The target is an RsgI N-terminal anti-sigma domain-containing protein from Bacillota.

Target sequence: MTMQAIVIGVQRNRLLVLDLETRQRVIVHTPHAHRFRQGNVVRIRYNGVMTRSIPPQITAISIFALPWGGPWCNANTCQ

Starting antibody Fv, with its heavy chain (HC) and light chain (LC) each numbered sequentially: VH: QVQLVQSGAEVKKPGASVKVSCKASGYTFRSAFIHWVRQAPGQGLEWMGYIFPASGFTKYNEKFRGKATMTSDTSASTAYMELSSLRSDDTAVYYCARDYILQKGLDYWGQGTTVTVSS VL: DIVMTQSPSTLSASVGDRVTITCKASQDVSTELAWYQQKPGKAPKLLISDASKLHSGVPSRFSGSGSGTEFTLTISSLQPDDFATYFCQQSNKFPWTFGQGTKLEIK

Modelled complex:
């Protein structure tokens, strides 16, 4: 299964993303989390299994940034 | 400051099409959703769908699938909605509104574009 | 589709009054509910998100409460600027849906 999402948080070995299809927050487990940053748009392949936690969690089989994603600023505040 | 400025009013005949624009400023356009909401004369608000400009991903209310086409041009910080095969019951004010993701709700709205369909 | 039903449809009140507008959802929407204010000829303006979170710049006399299927918007002391139409809106399930509106009129 695949998901397109925007990265809204980055931690060691996991990402917090917003799923573009459902507009739901999802935790994505990946050893490659450090390759991404807030504002990246990603395509994630996973086995279709989500935990029932809040937010739900998946494990990425593969994940890569789409080329049009970039840094994200809130309104008038970019630092 | 965040601002959404929409194109001007349109008068169309049945069967025509119209493309409404929504130019954004004051934030990172490509990384927030733009929603389209319509309001027929004297009626309430109706959600039509959204676009995520960075990817071009769209989600439509099924009522408007095939009627509305949402696109964007990130280099111009502009979202578009095209309505096809216009009928008199498409007469409404059409709003664009920002969904900034980190804050829930449609926090900034365009001024609205009136589309009038009459013979 | 989740039907959002507001009551009352029209409310007459005086400056200084406390008013409450209710919004019922046909299904559980958790806390994913927003309130908007709309004046004639103007776009809606966000007042409350996530059932109870006051949006920046909105006067503190506005408050929201509720979860699940029942929600309220309260204006603690009406001001002349508050006479408008109010809409609730759920964002829990697609399609997103609005209530039919409550017109708040001066008595």
């Amino acid at each position: 299964m695949t998901m397109q999402a925007i990265v809204i948080g980055v931690q060691r070995n996991r990402l917090l993303v917003l799923d573009l299809e459902t507009r739901q927050r999802v935790i994505v487990h990946t050893p490659h989390a450090h390759r991404f940053r807030q504002g990246n748009v990603v395509r994630i392949r996973y086995n279709g299994v989500m935990t029932r936690s809040i937010p739900p969690q998946i494990t990425a089989i593969s994940i890569f940034a789409l080329p049009w994603g970039g840094p994200w600023c809130n309104a008038n505040t970019c630092q | 400051q965040v601002q959404l400025v929409q194109s001007g009013a349109e008068v169309k005949k049945p069967g025509a099409s119209v493309k409404v624009s929504c130019k954004a400023s004051g934030y990172t356009f490509r990384s927030a959703f733009i929603h389209w909401v319509r309001q027929a004369p004297g009626q309430g608000l109706e959600w039509m769908g959204y676009i995520f400009p960075a990817s071009g991903f769209t989600k439509y209310n099924e009522k408007f699938r095939g009627k509305a086409t949402m696109t964007s041009d990130t280099s111009a910080s502009t979202a578009y909605m095209e309505l096809s095969s216009l009928r008199s019951d498409d007469t409404a004010v059409y709003y664009c509104a920002r969904d900034y993701i980190l804050q829930k709700g449609l926090d900034y709205w365009g001024q609205g574009t009136t589309v009038t369909v009459s013979s | 589709d989740i039907v959002m039903t507001q009551s009352p449809s029209t409310l007459s009140a005086s400056v200084g009054d406390r008013v409450t507008i209710t919004c019922k959802a046909s299904q559980d929407v958790s806390t994913e509910l927003a309130w908007y204010q709309q004046k004639p000829g103007k776009a809606p303006k966000l007042l409350i998100s996530d059932a109870s979170k006051l949006h920046s710049g909105v006067p503190s006399r506005f408050s929201g409460s509720g979860s699940g299927t029942e929600f309220t918007l309260t204006i603690s002391s009406l001001q002349p600027d508050d006479f408008a139409t109010y809409f609730c809106q759920q964002s829990n399930k697609f399609p997103w849906t609005f209530g039919q509106g409550t017109k708040l009129e001066i008595k």

The structures and binding effects described here are computed predictions, not laboratory measurements.

What does HC T28I do to a CDR-H1 position that only grazes target C73? Predicted affinity is about the same, so the starting design stays. Isoleucine finds no lasting contact, suggesting that this position contributes little.

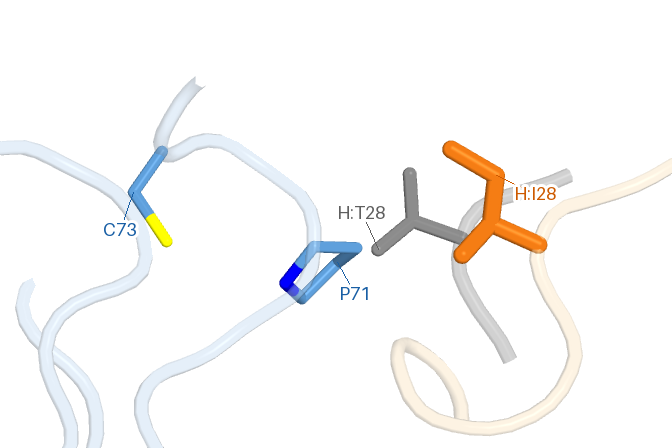
HC T28I near target P71 and C73, with the old side chain in gray, the new one in orange and target residues in blue. Each close-up shows one of several predicted models, with close polar atoms joined by dashes; a bond that most other predictions lack is treated as absent in the text.

How does HC F52L fare, replacing a CDR-H2 ring that rests against target I6, L20 and V41? Predicted binding hardly changes, and phenylalanine stays. Leucine reaches target I6 and L20 but not V41, while HC L102 gains target I8 and HC I101 loses target L18. A smaller nonpolar side chain seems adequate for this hydrophobic patch.

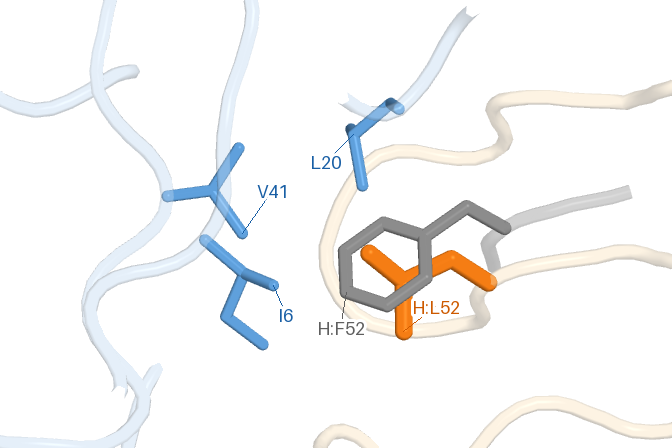
HC F52L beside target I6, L20 and V41.

HC S55 lightly touches target Q4, L20, V41 and W68, and HC D99, in CDR-H3, forms a salt bridge with target R23. What follows from combining HC S55L and D99M? The pair is predicted to diminish binding sharply and is dropped. The mutant cannot be placed reliably on the target. Losing the charge pair is a plausible cause, though the bulkier leucine may contribute.

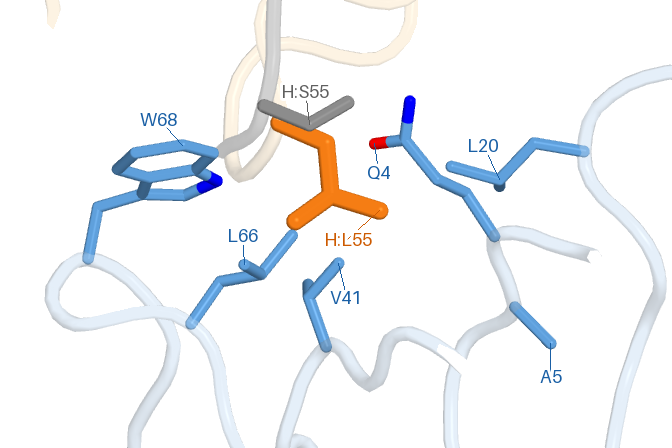
HC S55L, overlaid on the earlier pose, near target Q4, L20, V41 and W68.

Does HC G26Q matter, adding a side chain where CDR-H1 just brushes target A75? Predicted affinity stays level, and glycine is retained. Glutamine makes the same faint contact, and although HC L102 picks up target I8, the added amide apparently finds no useful partner.

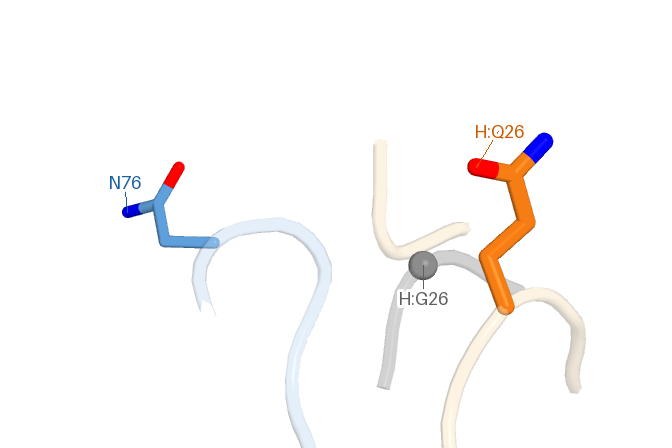
HC G26Q near target N76.

What if HC D99Y puts an aromatic ring in place of the aspartate paired with target R23? Predicted affinity is far lower, so aspartate stays. No dependable binding pose emerges. Tyrosine is large and neutral, and probably cannot replace a compact negative charge next to arginine.

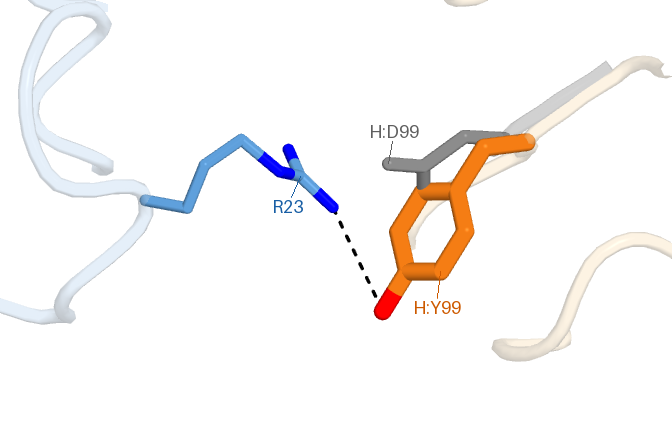
HC D99Y beside target R23.

HC R30, in CDR-H1, skims the target loop from W68 to P71. What comes of HC R30V? It leaves predicted binding much as it was and is not adopted. Valine has no steady partner, the pose shifts, and HC F52 loses target V41. The arginine's glancing contacts appear dispensable in this design.

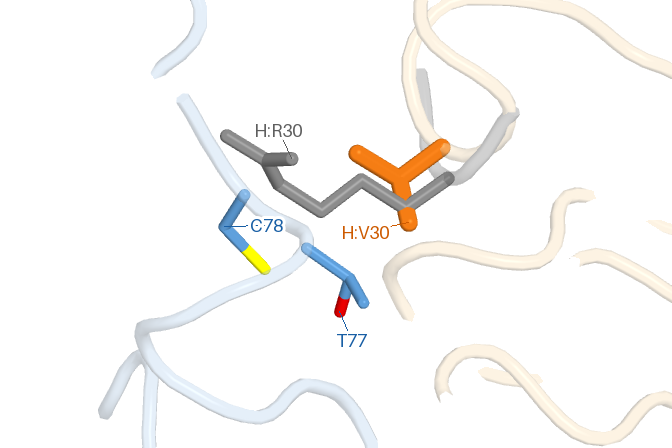
HC R30V near target T77 and C78, with the earlier binder overlaid on the new pose.

HC Y100 hydrogen-bonds to the backbone of target C73 and N74 and leans on N74, while LC F94, in CDR-L3, lies against target T22. How do HC Y100L and LC F94Y perform together? Predicted affinity is similar, and neither is kept. In a shifted pose, leucine only grazes target R23, and tyrosine still meets target T22. HC L102 gains target I8 as LC W96 loses target R23. The lost hydrogen bonds may be worth little, or other changes may offset them.

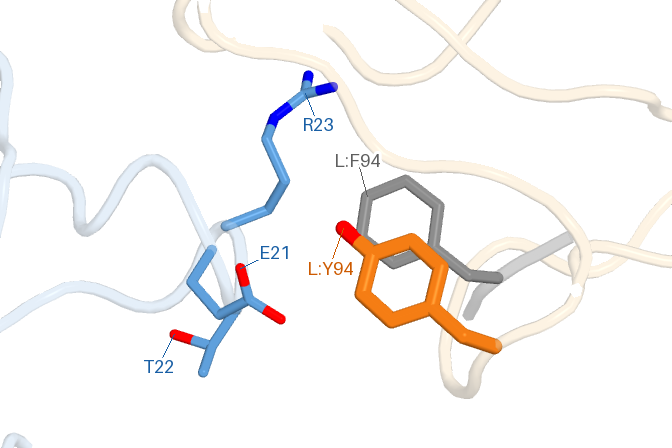
LC F94Y beside target E21, T22 and R23.

HC F33 covers target L18, L20 and R23, and HC F57 sits against target L20 and E21. What happens with HC F33M plus F57S? This mutant is predicted to diminish binding greatly, so both rings stay. Its placement is uncertain, but a flexible methionine and a small polar serine may cover the surface around target L20 poorly. Neither substitution can be blamed individually.

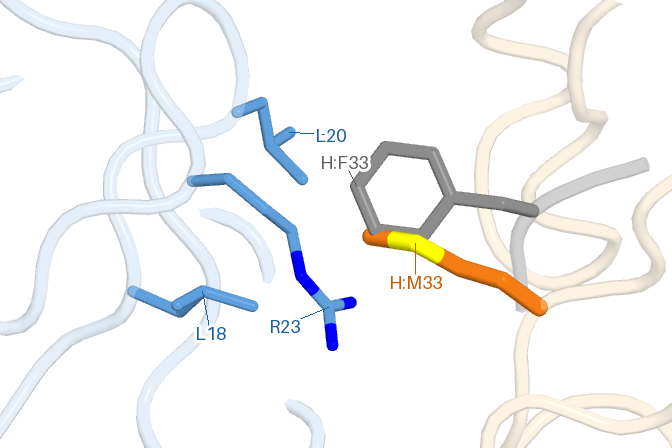
HC F33M among target L18, L20 and R23.

What about HC Y50T with Y100D, replacing tyrosines that hydrogen-bond to the target backbone, the first at L20 and the second at C73 and N74? Predicted affinity is lower, and the start remains the best design so far. There is no trustworthy pose to inspect. Threonine may be too short to reach target L20, though the aspartate's effect cannot be separated out.

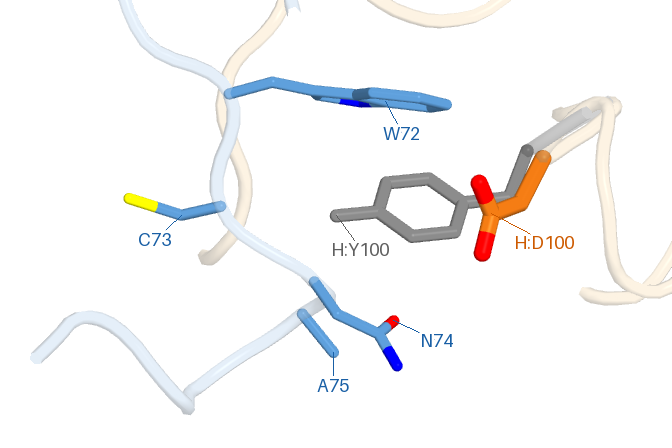
HC Y100D, overlaid on the earlier pose, near target W72, C73, N74 and A75.

How does LC F94H fare, exchanging the ring against target T22 for histidine? It is predicted to boost binding greatly, making this the best design so far. Histidine keeps that contact and hydrogen-bonds to the backbone of target E21. HC Y50 also bonds to that backbone, HC K59 settles against the same residue, and HC S55 bonds to target Q4. The smaller ring may let the antibody sit more snugly on this loop.

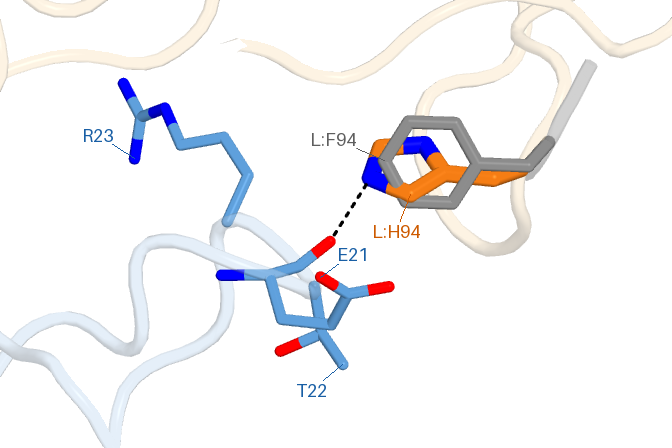
LC F94H beside target E21, T22 and R23.

With LC H94 in place, HC F52 contacts target I6 and L20. What does the extra hydroxyl of HC F52Y do? Predicted affinity is higher, and the substitution is carried forward. Tyrosine covers target I6, L20 and V41 and hydrogen-bonds to target W72, while HC R30 bonds to the backbone of target G70 and P71. The recently gained bonds from HC Y50 and S55 disappear, as does the contact of HC I101 with target I6. Tyrosine plausibly suits a hydrophobic patch with a polar partner at its rim.

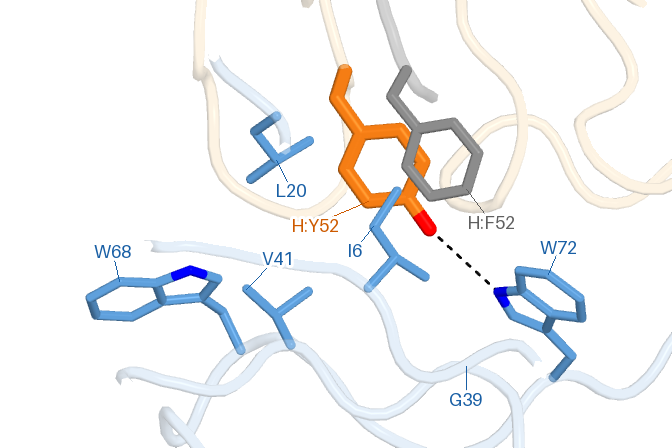
HC F52Y among target I6, L20, V41, W68 and W72.

In this design HC Y100 has no steady partner, and HC I101 touches target L18 and W72. Where do HC Y100E and I101V lead? Together they are predicted to boost binding, and both join the best design so far. Valine contacts target I6 and W72, and its backbone hydrogen-bonds to target R23, which glutamate only brushes. HC Y50 regains its bond to target E21. A smaller side chain may seat CDR-H3 better, and negative charge near arginine may help, but the credit cannot be divided.

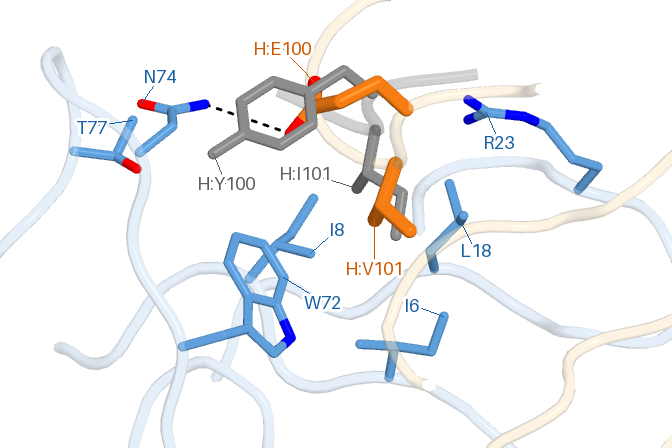
HC Y100E and I101V near target I6, L18, R23 and W72.

What is the effect of HC V101P, given valine's contacts with target I6 and W72 and its backbone bond to target R23? Predicted binding is essentially unchanged, and valine stays. Proline keeps only target W72, while HC K104 loses target R23 and LC E32 loses its bond to target Q24. The backbones of HC E100 and Q103 now bond to target R23, which may compensate.

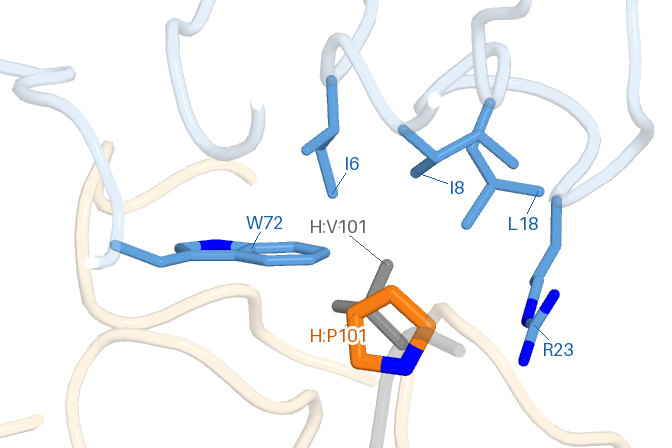
HC V101P near target I6, L18, R23 and W72.

How does a small polar residue perform when HC D99S replaces the salt-bridge partner of target R23? Predicted affinity is far lower, and the mutant is set aside. It yields no reliable pose. Since serine, tyrosine and the mutant containing methionine all fare badly here, the missing charge is a likelier explanation than size.

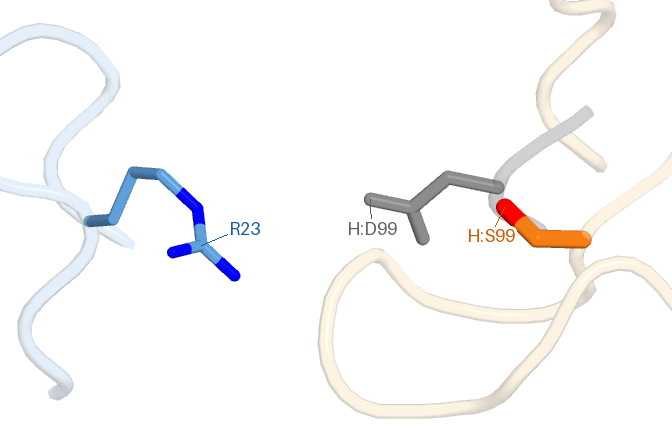
HC D99S beside target R23.

LC H94 now hydrogen-bonds to the backbone of target E21 and T22 and rests against T22. What does LC H94P change? Predicted affinity is about equal, so histidine is retained. Proline makes only faint contact with both residues, and HC Y50 loses its bond to target E21. The contacts do not explain the tie; compactness may matter more here than hydrogen bonding.

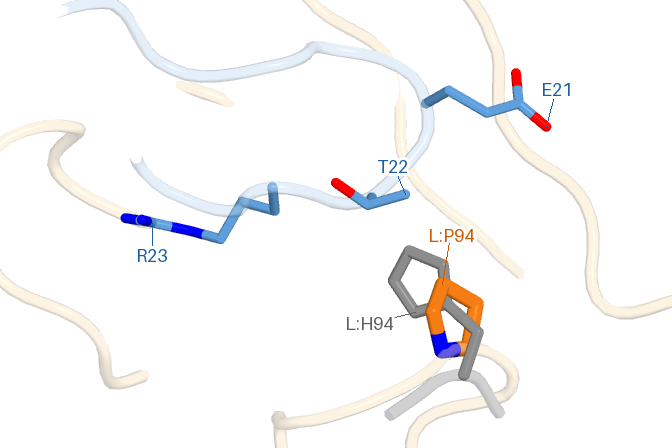
LC H94P beside target E21, T22 and R23.

And if LC H94R puts arginine where histidine bonds to target E21 and T22? The substitution is predicted to diminish binding and is not kept. Arginine lies against target E21, bonds to its backbone and forms a salt bridge with it, but leaves target T22. A long, flexible side chain may fit this loop poorly, and HC K59 already supplies a positive partner for target E21.

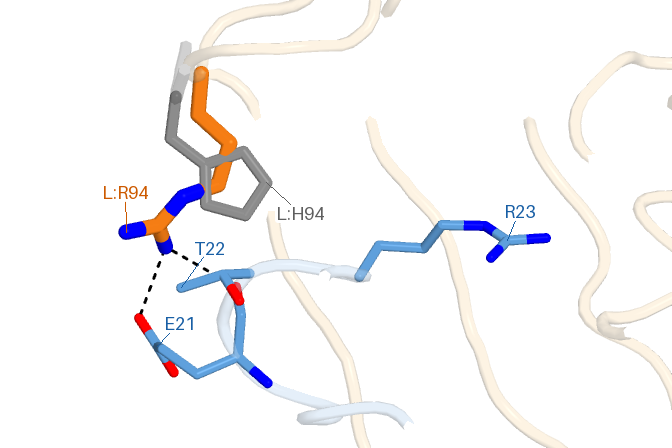
LC H94R beside target E21, T22 and R23.

The best design overall carries LC F94H with HC F52Y, Y100E and I101V, and its predicted affinity is far higher than that of the start.

Its sequence: VH: QVQLVQSGAEVKKPGASVKVSCKASGYTFRSAFIHWVRQAPGQGLEWMGYIYPASGFTKYNEKFRGKATMTSDTSASTAYMELSSLRSDDTAVYYCARDEVLQKGLDYWGQGTTVTVSS VL: DIVMTQSPSTLSASVGDRVTITCKASQDVSTELAWYQQKPGKAPKLLISDASKLHSGVPSRFSGSGSGTEFTLTISSLQPDDFATYFCQQSNKHPWTFGQGTKLEIK

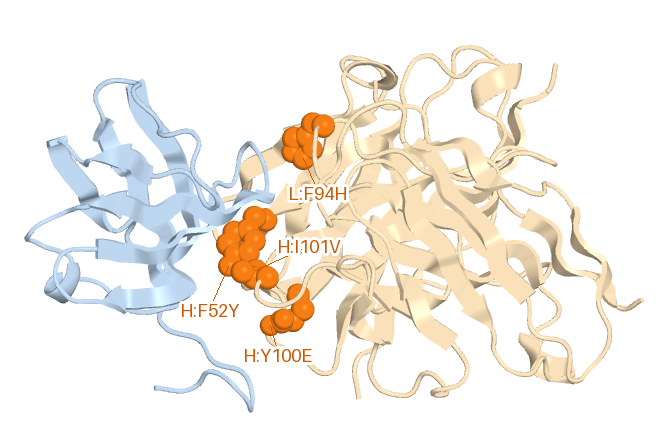
The final complex, with the target in pale blue, the binder in pale orange and side chains that differ from the start as orange spheres.

The predictions favor a binder that surrounds target R23 and covers the neighboring hydrophobic patch. The clearest preference is aspartate at HC 99 for the salt bridge, with HC F33, Y50 and K104 and LC W96 packed around the arginine. Aromatic rings at HC 33, 52 and 57 cover target I6, L18, L20 and V41, with tyrosine preferred at 52, although its bond to target W72 is absent from the final model. HC Y50 bonds to the backbone of target L20 and E21, and HC K59 pairs with E21.

At LC 94, compact histidine or proline suits the target's E21 and T22 loop. In CDR-H3, HC E100 and V101 are favored as a pair, with proline tolerated at 101, whereas the substitutions tried at HC 26, 28 and 30 make little difference. The predictions argue against a neutral residue at HC 99, a bulky or long one at LC 94 and, on evidence from double mutants only, removing the rings at HC 33, 50 and 57.